Fitting an antibody to the helices and loop of a J domain protein

The site poses a mixed chemical problem: lysines and arginines project from helices that also expose aliphatic and aromatic side chains, and a polar loop runs between them. An antibody has to accommodate the charges while covering the greasy surface beside them. The target is a J domain-containing protein from an Aquificota bacterium, possibly a single domain of it, and the binder is an antibody Fv.

Target: MKYSEFIEAVELLGVPPGTSLEGVKEVYRRRVKEGNYRDLAELNRAYRLVVEFCSHYPFGFSKEEFYKAFPEEAVRDGFYNHPLWEGG

Starting Fv: VH: QVQLVQSGAEVKKPGASVKVSCKASGYNFLLFPMHWVRQAPGQGLEYMGWILPEDGDTNYAQKFQGRVTMTRDTSISTVYMEVRRLRSDDTAVYYCATFENYGLVWGQGTLVTVSS VL: DIVMTQSPSSLSASVGDRVTITCRASQNIGTTVHWYQHEPGKAPKLLIYAASKLEGGVTSRFSGSGSGTDFTLTISTLQPEDFATYYCLQTHSDPLTFGGGTKVDIK

A model of the two together, with the target as the first chain:
Amino acid sequence: MKYSEFIEAVELLGVPPGTSLEGVKEVYRRRVKEGNYRDLAELNRAYRLVVEFCSHYPFGFSKEEFYKAFPEEAVRDGFYNHPLWEGG
Amino acid sequence: QVQLVQSGAEVKKPGASVKVSCKASGYNFLLFPMHWVRQAPGQGLEYMGWILPEDGDTNYAQKFQGRVTMTRDTSISTVYMEVRRLRSDDTAVYYCATFENYGLVWGQGTLVTVSS
Amino acid sequence: DIVMTQSPSSLSASVGDRVTITCRASQNIGTTVHWYQHEPGKAPKLLIYAASKLEGGVTSRFSGSGSGTDFTLTISTLQPEDFATYYCLQTHSDPLTFGGGTKVDIK
Repeated sequence: MKYSEFIEAVELLGVPPGTSLEGVKEVYRRRVKEGNYRDLAELNRAYRLVVEFCSHYPFGFSKEEFYKAFPEEAVRDGFYNHPLWEGG
Repeated sequence: QVQLVQSGAEVKKPGASVKVSCKASGYNFLLFPMHWVRQAPGQGLEYMGWILPEDGDTNYAQKFQGRVTMTRDTSISTVYMEVRRLRSDDTAVYYCATFENYGLVWGQGTLVTVSS
Repeated sequence: DIVMTQSPSSLSASVGDRVTITCRASQNIGTTVHWYQHEPGKAPKLLIYAASKLEGGVTSRFSGSGSGTDFTLTISTLQPEDFATYYCLQTHSDPLTFGGGTKVDIK
């Protein structure tokens, strides 16, 4: 997959920055169910390319990435399990 | 690569039901719709509808509404298409198909013969 | 539903002939037409997508043209393996619909 194909697929599918894989799937399902496409074949290809990108994305499995995925856990940990802030 | 393998031929009497299976491999089965198309002897290809395997939602072409049911078993990457209250004009080869890029990839077809 | 009117319904041709098949859509569908080859006992095979684009692995003897409502599949030099039935498919709107098919027979 070339970057130009990938970015065209993102634009066609209509997924904004910050969209999770679950969000990508939901956008696709909604568009299929509503008939919101110019060409179903084109929509399916765009979806396949974006999903392929997500499947190859290398995660860091860092705390920052975890709290980006589950922001409520950041609030809970900061509110209930907060250690005293210090230079560490 | 995408492969769709269908169940074997069936012979049924009018009024009965038939359930054809389509087992998928070589792609993420949950993420992409499965389409069903049939071809009666001497006739063209006729679109029946689709199922989304992840949530089981379906859309049937109006001719088949009320007589066709599509289901899936996600644990074995398989969809099913059932036609109830069979009539002789339901005799056809039934195909499952899914998009790969811009085109459909098709199963091998399942001949269903309805005769009295 | 979008009706795809395909013509001719059948034709006879010799090896080496140029063959032209047409589809007309009941409304403007841009280039959202795809052409399939169907041999009896086999699954349909994609030849042309988006009206004019050749599928990978398909011989360049096949070409497609058209936009809007009128679409054409051309086989430049008919070969023995090209005797089959050909279908256009529209993917512009649900339900998907096929043309009635064109059976290409040996003369």

All structures here are models, and every verdict on binding is a computed estimate, not a measurement. Heavy and light chain residues carry H: and L: and are numbered sequentially along each chain, while target residues have no prefix. Each design is compared with the parent, the best design up to that point.

L:Thr91His, in CDR-L3, is predicted to diminish binding. The threonine hydrogen bonds to Asp39 and pairs its backbone with that of Leu40, whereas histidine loses these bonds and only grazes Tyr37, Leu40 and Ala41. The ring is probably too bulky to let the backbones meet.

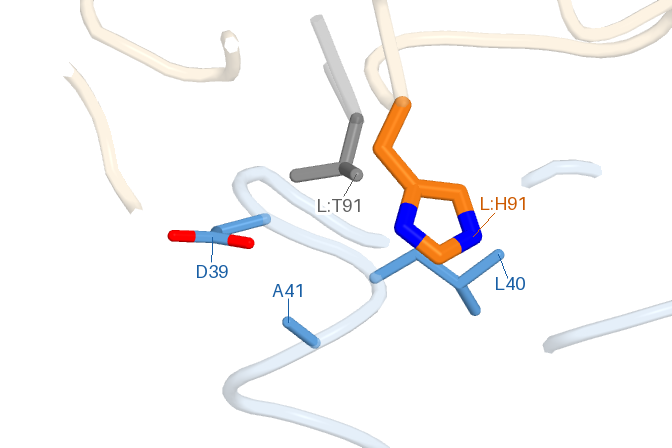
L:Thr91His beside Asp39, Leu40 and Ala41, with the old side chain gray, the new one orange and target residues blue. Each close-up shows one of several predicted models, with close polar atoms joined by dashes; the description keeps to bonds found in a majority of the models.

H:Phe99Leu + H:Asn101Tyr + L:Thr91Arg is a far poorer predicted binder. In the parent, H:Phe99 of CDR-H3 lies against Leu40, Ala41 and Asn44, H:Asn101 hydrogen bonds to Arg45, and L:Thr91 holds the target loop. The variant cannot be placed reliably, and no single mutation can be blamed.

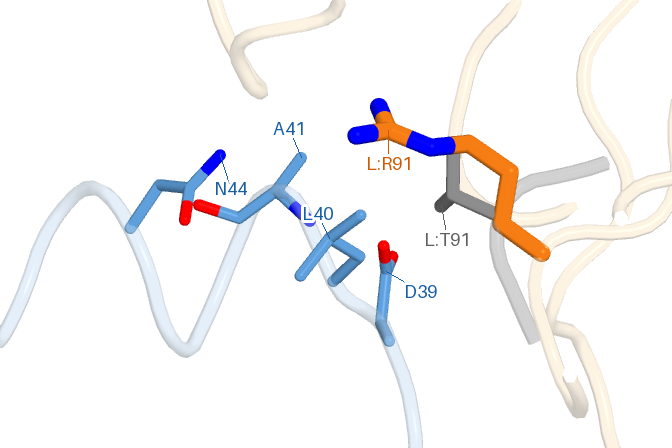
L:Thr91Arg with Asp39, Leu40, Ala41 and Asn44.

L:Thr32Ile, in CDR-L1, is predicted to be tolerated. Either side chain rests against Asp39, so the hydroxyl seems unnecessary and the extra hydrocarbon finds no new partner. The parent stays.

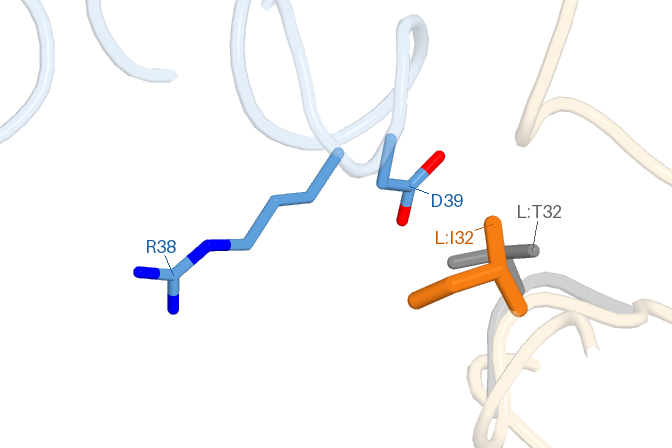
L:Thr32Ile near Arg38 and Asp39.

With H:Glu54Asp + H:Asp55Lys + L:Ser93Val, computed binding goes down sharply. In CDR-H2, H:Glu54 forms salt bridges with Lys25 and Arg29, and H:Asp55 with Lys33. The shorter aspartate at H:54 keeps no stable contact, the new lysine puts positive charge near Arg29, and H:Leu52 leaves Lys33. L:93 just brushes Tyr37 either way. H:Asp57 picks up Arg29 and L:His92 engages Arg38, but this does not compensate. Spoiled charge pairing is the likely cause, though the mutations are not separated.

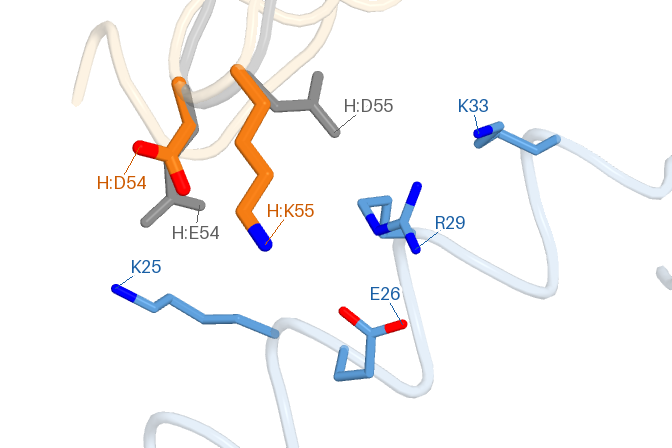
H:Glu54Asp and H:Asp55Lys with Lys25, Glu26, Arg29 and Lys33.

H:Leu52Arg is predicted to be severely damaging. The leucine lies against Lys33, and with arginine the model finds no convincing binding mode. A positive charge so close to Arg29 and Lys33 is plausibly repelled.

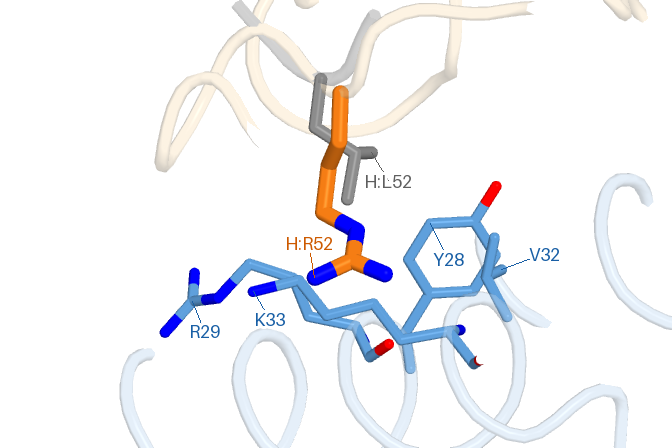
H:Leu52Arg laid onto the parent's pose, with Tyr28, Arg29, Val32 and Lys33.

L:Leu96Trp also leaves predicted binding greatly reduced. The CDR-L3 leucine makes a hydrophobic contact with Leu40, while the tryptophan variant has no trustworthy placement. The indole may simply need more room than there is.

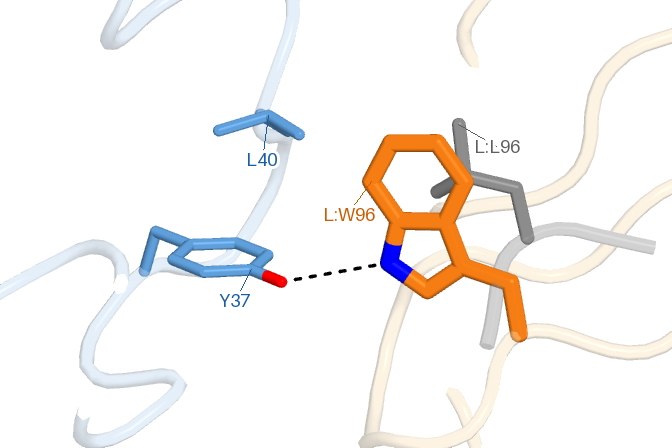
L:Leu96Trp beside Tyr37 and Leu40.

H:Phe32Tyr, in CDR-H1, gives a poorer predicted binder. Both rings sit against Tyr47 and Arg48, but neighbouring H:Leu31 loses Val51. The added hydroxyl perhaps nudges the CDR off the helix.

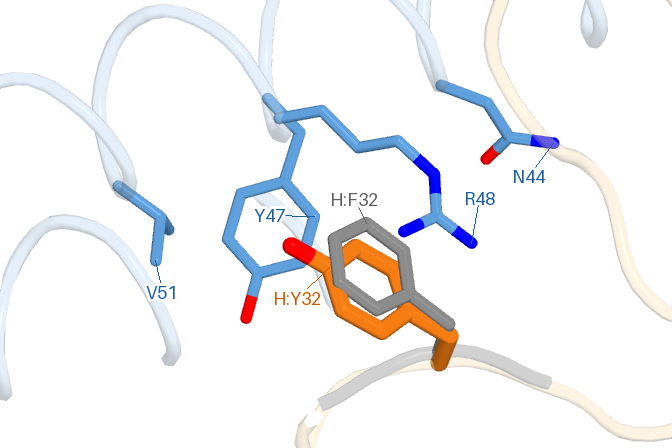
H:Phe32Tyr with Asn44, Tyr47, Arg48 and Val51.

Computed binding goes down with H:Phe99Tyr. Tyrosine keeps the packing on Leu40, Ala41 and Asn44 and the backbone hydrogen bond to Arg48, so the contacts do not explain the loss. One possibility is the cost of burying an unpartnered hydroxyl.

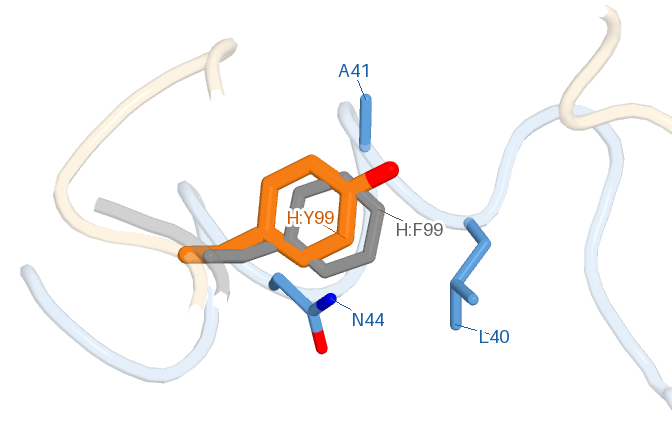
H:Phe99Tyr against Leu40, Ala41 and Asn44.

H:Leu52Met leaves predicted binding essentially unchanged, and leucine is retained. Methionine trades Lys33 for Tyr28, Arg29 and Val32. Taken with the arginine result, this suggests that the position accepts different nonpolar shapes more readily than positive charge.

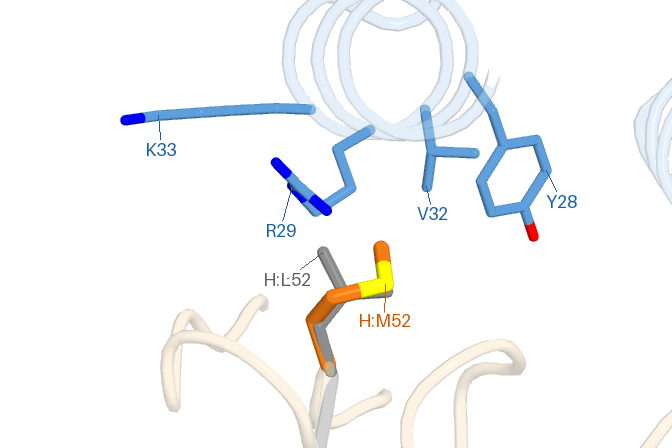
H:Leu52Met among Tyr28, Arg29, Val32 and Lys33.

H:Leu31Ala is predicted to diminish binding substantially. Leucine spans Lys25, Tyr47 and Val51, bridging the helices, whereas alanine reaches only Tyr47. H:Trp50 and H:Leu52 also come off Lys33, with the latter moving to Arg29. The leucine's reach seems to help seat the heavy chain.

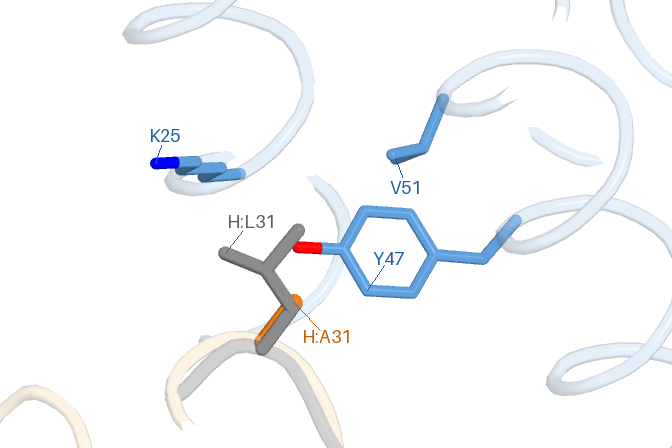
H:Leu31Ala with Lys25, Tyr47 and Val51.

H:Pro33Leu is predicted to boost binding and becomes the parent. The CDR-H1 proline touches Tyr28, while leucine extends to Val32 and Leu40, and H:Leu52 shifts from Lys33 to Arg29. A longer aliphatic side chain probably covers this hydrophobic patch more fully.

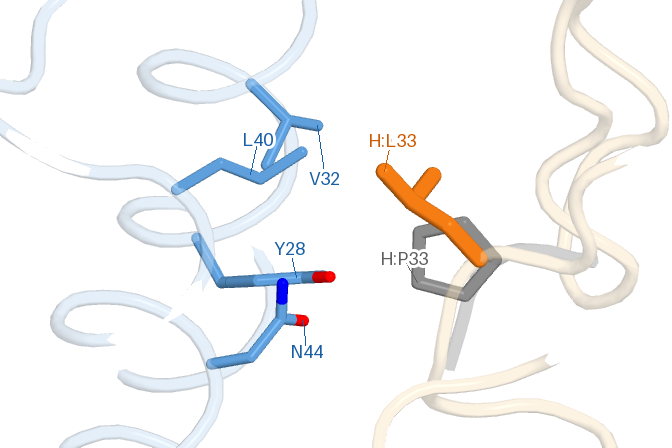
H:Pro33Leu with Tyr28, Val32, Leu40 and Asn44.

For H:Leu33Asn + H:Glu100Arg + L:Thr32Asn, predicted binding is much reduced, and the position of the Fv becomes uncertain. The parent has H:Leu33 on Val32 and Leu40, the H:Glu100 backbone bonded to Arg48, and L:Thr32 on Asp39. An amide on the hydrophobic patch and an arginine near Arg48 both look unfavorable, but their effects cannot be told apart.

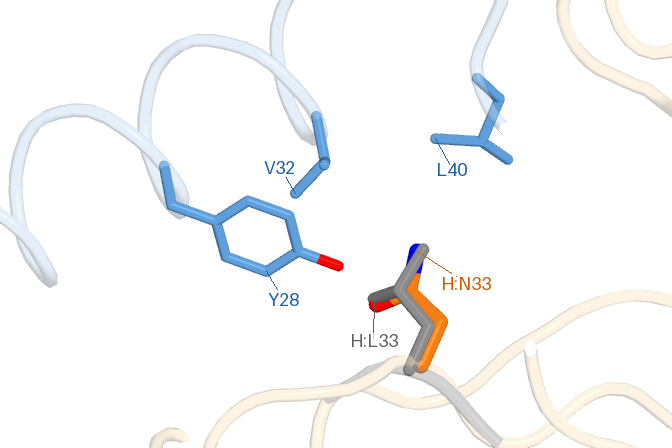
H:Leu33Asn laid onto the parent's pose, with Tyr28, Val32 and Leu40.

L:Thr91Val + L:His92Tyr + L:Asp94Ser is a better predicted binder and is carried forward. Valine, close to threonine in size, gives up the hydrogen bond to Asp39 but keeps the backbone pairing with Leu40. Where L:His92 only skims Tyr37 and Arg38, tyrosine pairs its backbone with both, and also packs against and hydrogen bonds to Arg38. Serine replaces an aspartate that hardly meets Val32 and Tyr37, nestling against Gly35 and Tyr37 with a backbone bond to Gly35. Tyr37 also gains a hydrogen bond from H:Trp50 and contact with L:Leu96. CDR-L3 now runs closely along the target loop, which probably explains the gain, although the credit belongs to the set.

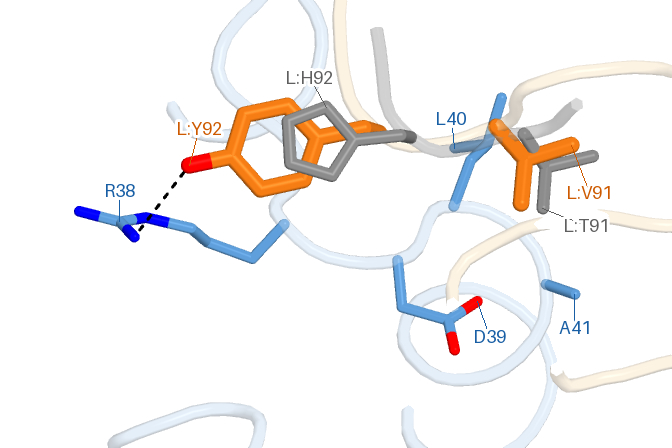
L:Thr91Val and L:His92Tyr with Arg38, Asp39, Leu40 and Ala41.

H:Phe32Val + H:Glu100Gln + L:Leu96Tyr is predicted to be very damaging. It replaces the ring on Tyr47 and Arg48, a glutamate now at the fringe of Arg48, and the leucine on Tyr37 and Leu40. No dependable complex emerges. Crowding at L:96 would echo the tryptophan result, but the other mutations may contribute.

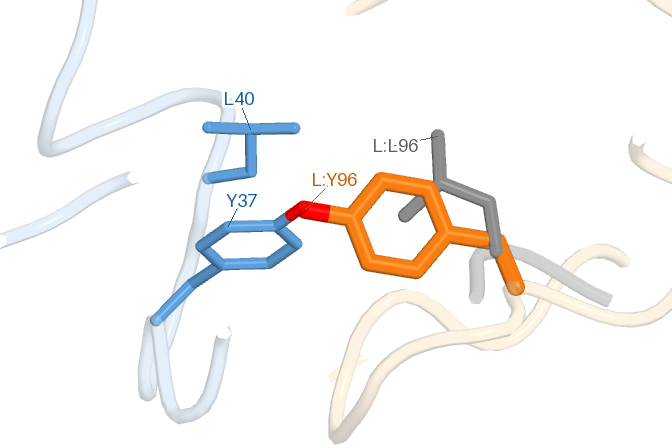
L:Leu96Tyr laid onto the parent's pose, with Tyr37 and Leu40.

With H:Asp57Tyr, computed binding holds about level, and the parent is kept. Tyrosine still lies against Lys33 but cannot form the aspartate's salt bridge. Hydrogen bonds appear from H:Glu100 to Arg48, H:Asn101 to Arg45 and L:Ser94 to Tyr37, while H:Trp50 loses its bond to Tyr37 and L:Tyr92 its backbone pairing. The salt bridge may be dispensable, or these shifts may offset its loss.

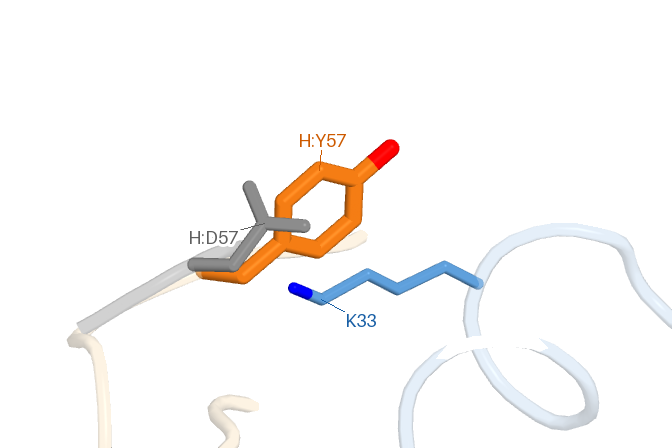
H:Asp57Tyr beside Lys33.

H:Phe32Leu + L:Thr32Val + L:Val91Thr is predicted to diminish binding. Leucine at H:32 keeps Arg48 but leaves Tyr47 for Tyr28 and Asn44. The light chain substitutions preserve their contacts with Asp39 and Leu40, respectively. Elsewhere, H:Leu31 loses Lys25, and Tyr37 loses its bonds to H:Trp50 and the L:Tyr92 backbone. The missing aromatic ring is a reasonable suspect, though it is not tested alone here.

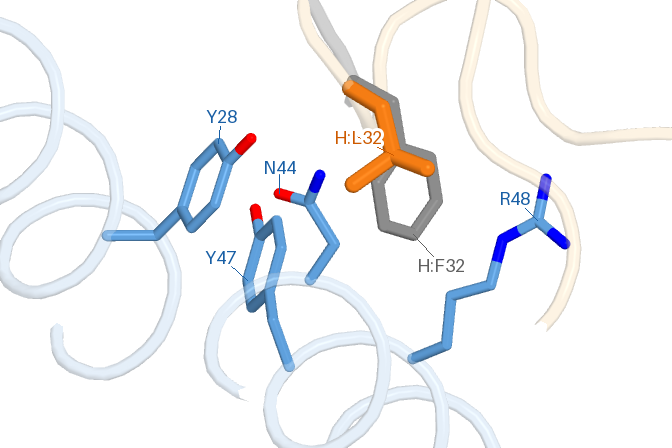
H:Phe32Leu with Tyr28, Asn44, Tyr47 and Arg48.

The best design overall carries H:Pro33Leu + L:Thr91Val + L:His92Tyr + L:Asp94Ser. It is a far better predicted binder than the starting Fv, and its interface is modelled with confidence.

Final Fv: VH: QVQLVQSGAEVKKPGASVKVSCKASGYNFLLFLMHWVRQAPGQGLEYMGWILPEDGDTNYAQKFQGRVTMTRDTSISTVYMEVRRLRSDDTAVYYCATFENYGLVWGQGTLVTVSS VL: DIVMTQSPSSLSASVGDRVTITCRASQNIGTTVHWYQHEPGKAPKLLIYAASKLEGGVTSRFSGSGSGTDFTLTISTLQPEDFATYYCLQVYSSPLTFGGGTKVDIK

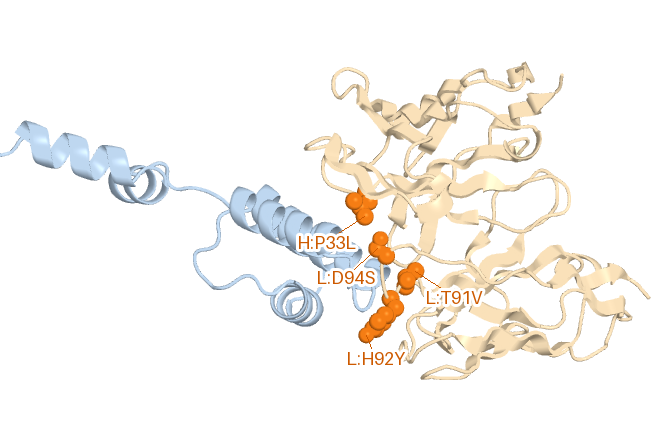
The final complex, with the target pale blue, the binder pale orange and the side chains that differ from the start as orange spheres.

On the helices, the predictions favor well-fitted nonpolar side chains: leucine at H:31 across Lys25, Tyr47 and Val51, leucine at H:33 on Val32, phenylalanine at H:32 against Tyr47 and Arg48, and phenylalanine at H:99 over Leu40, Ala41 and Asn44. Facing Lys25, Arg29 and Lys33, they favor keeping H:Glu54 and H:Asp55, with leucine or methionine at H:52. H:Trp50 and H:Tyr102 also contact the target but are never varied.

Along the loop from Gly35 into Leu40, the favored arrangement is backbone pairing with CDR-L3, using valine at L:91, tyrosine at L:92 and serine at L:94 together, with leucine at L:96. L:32 and H:57 allow some latitude. The predictions argue against positive charge in CDR-H2, large side chains at L:91 or L:96, shortening H:Leu31, and adding a hydroxyl to H:Phe32 or H:Phe99.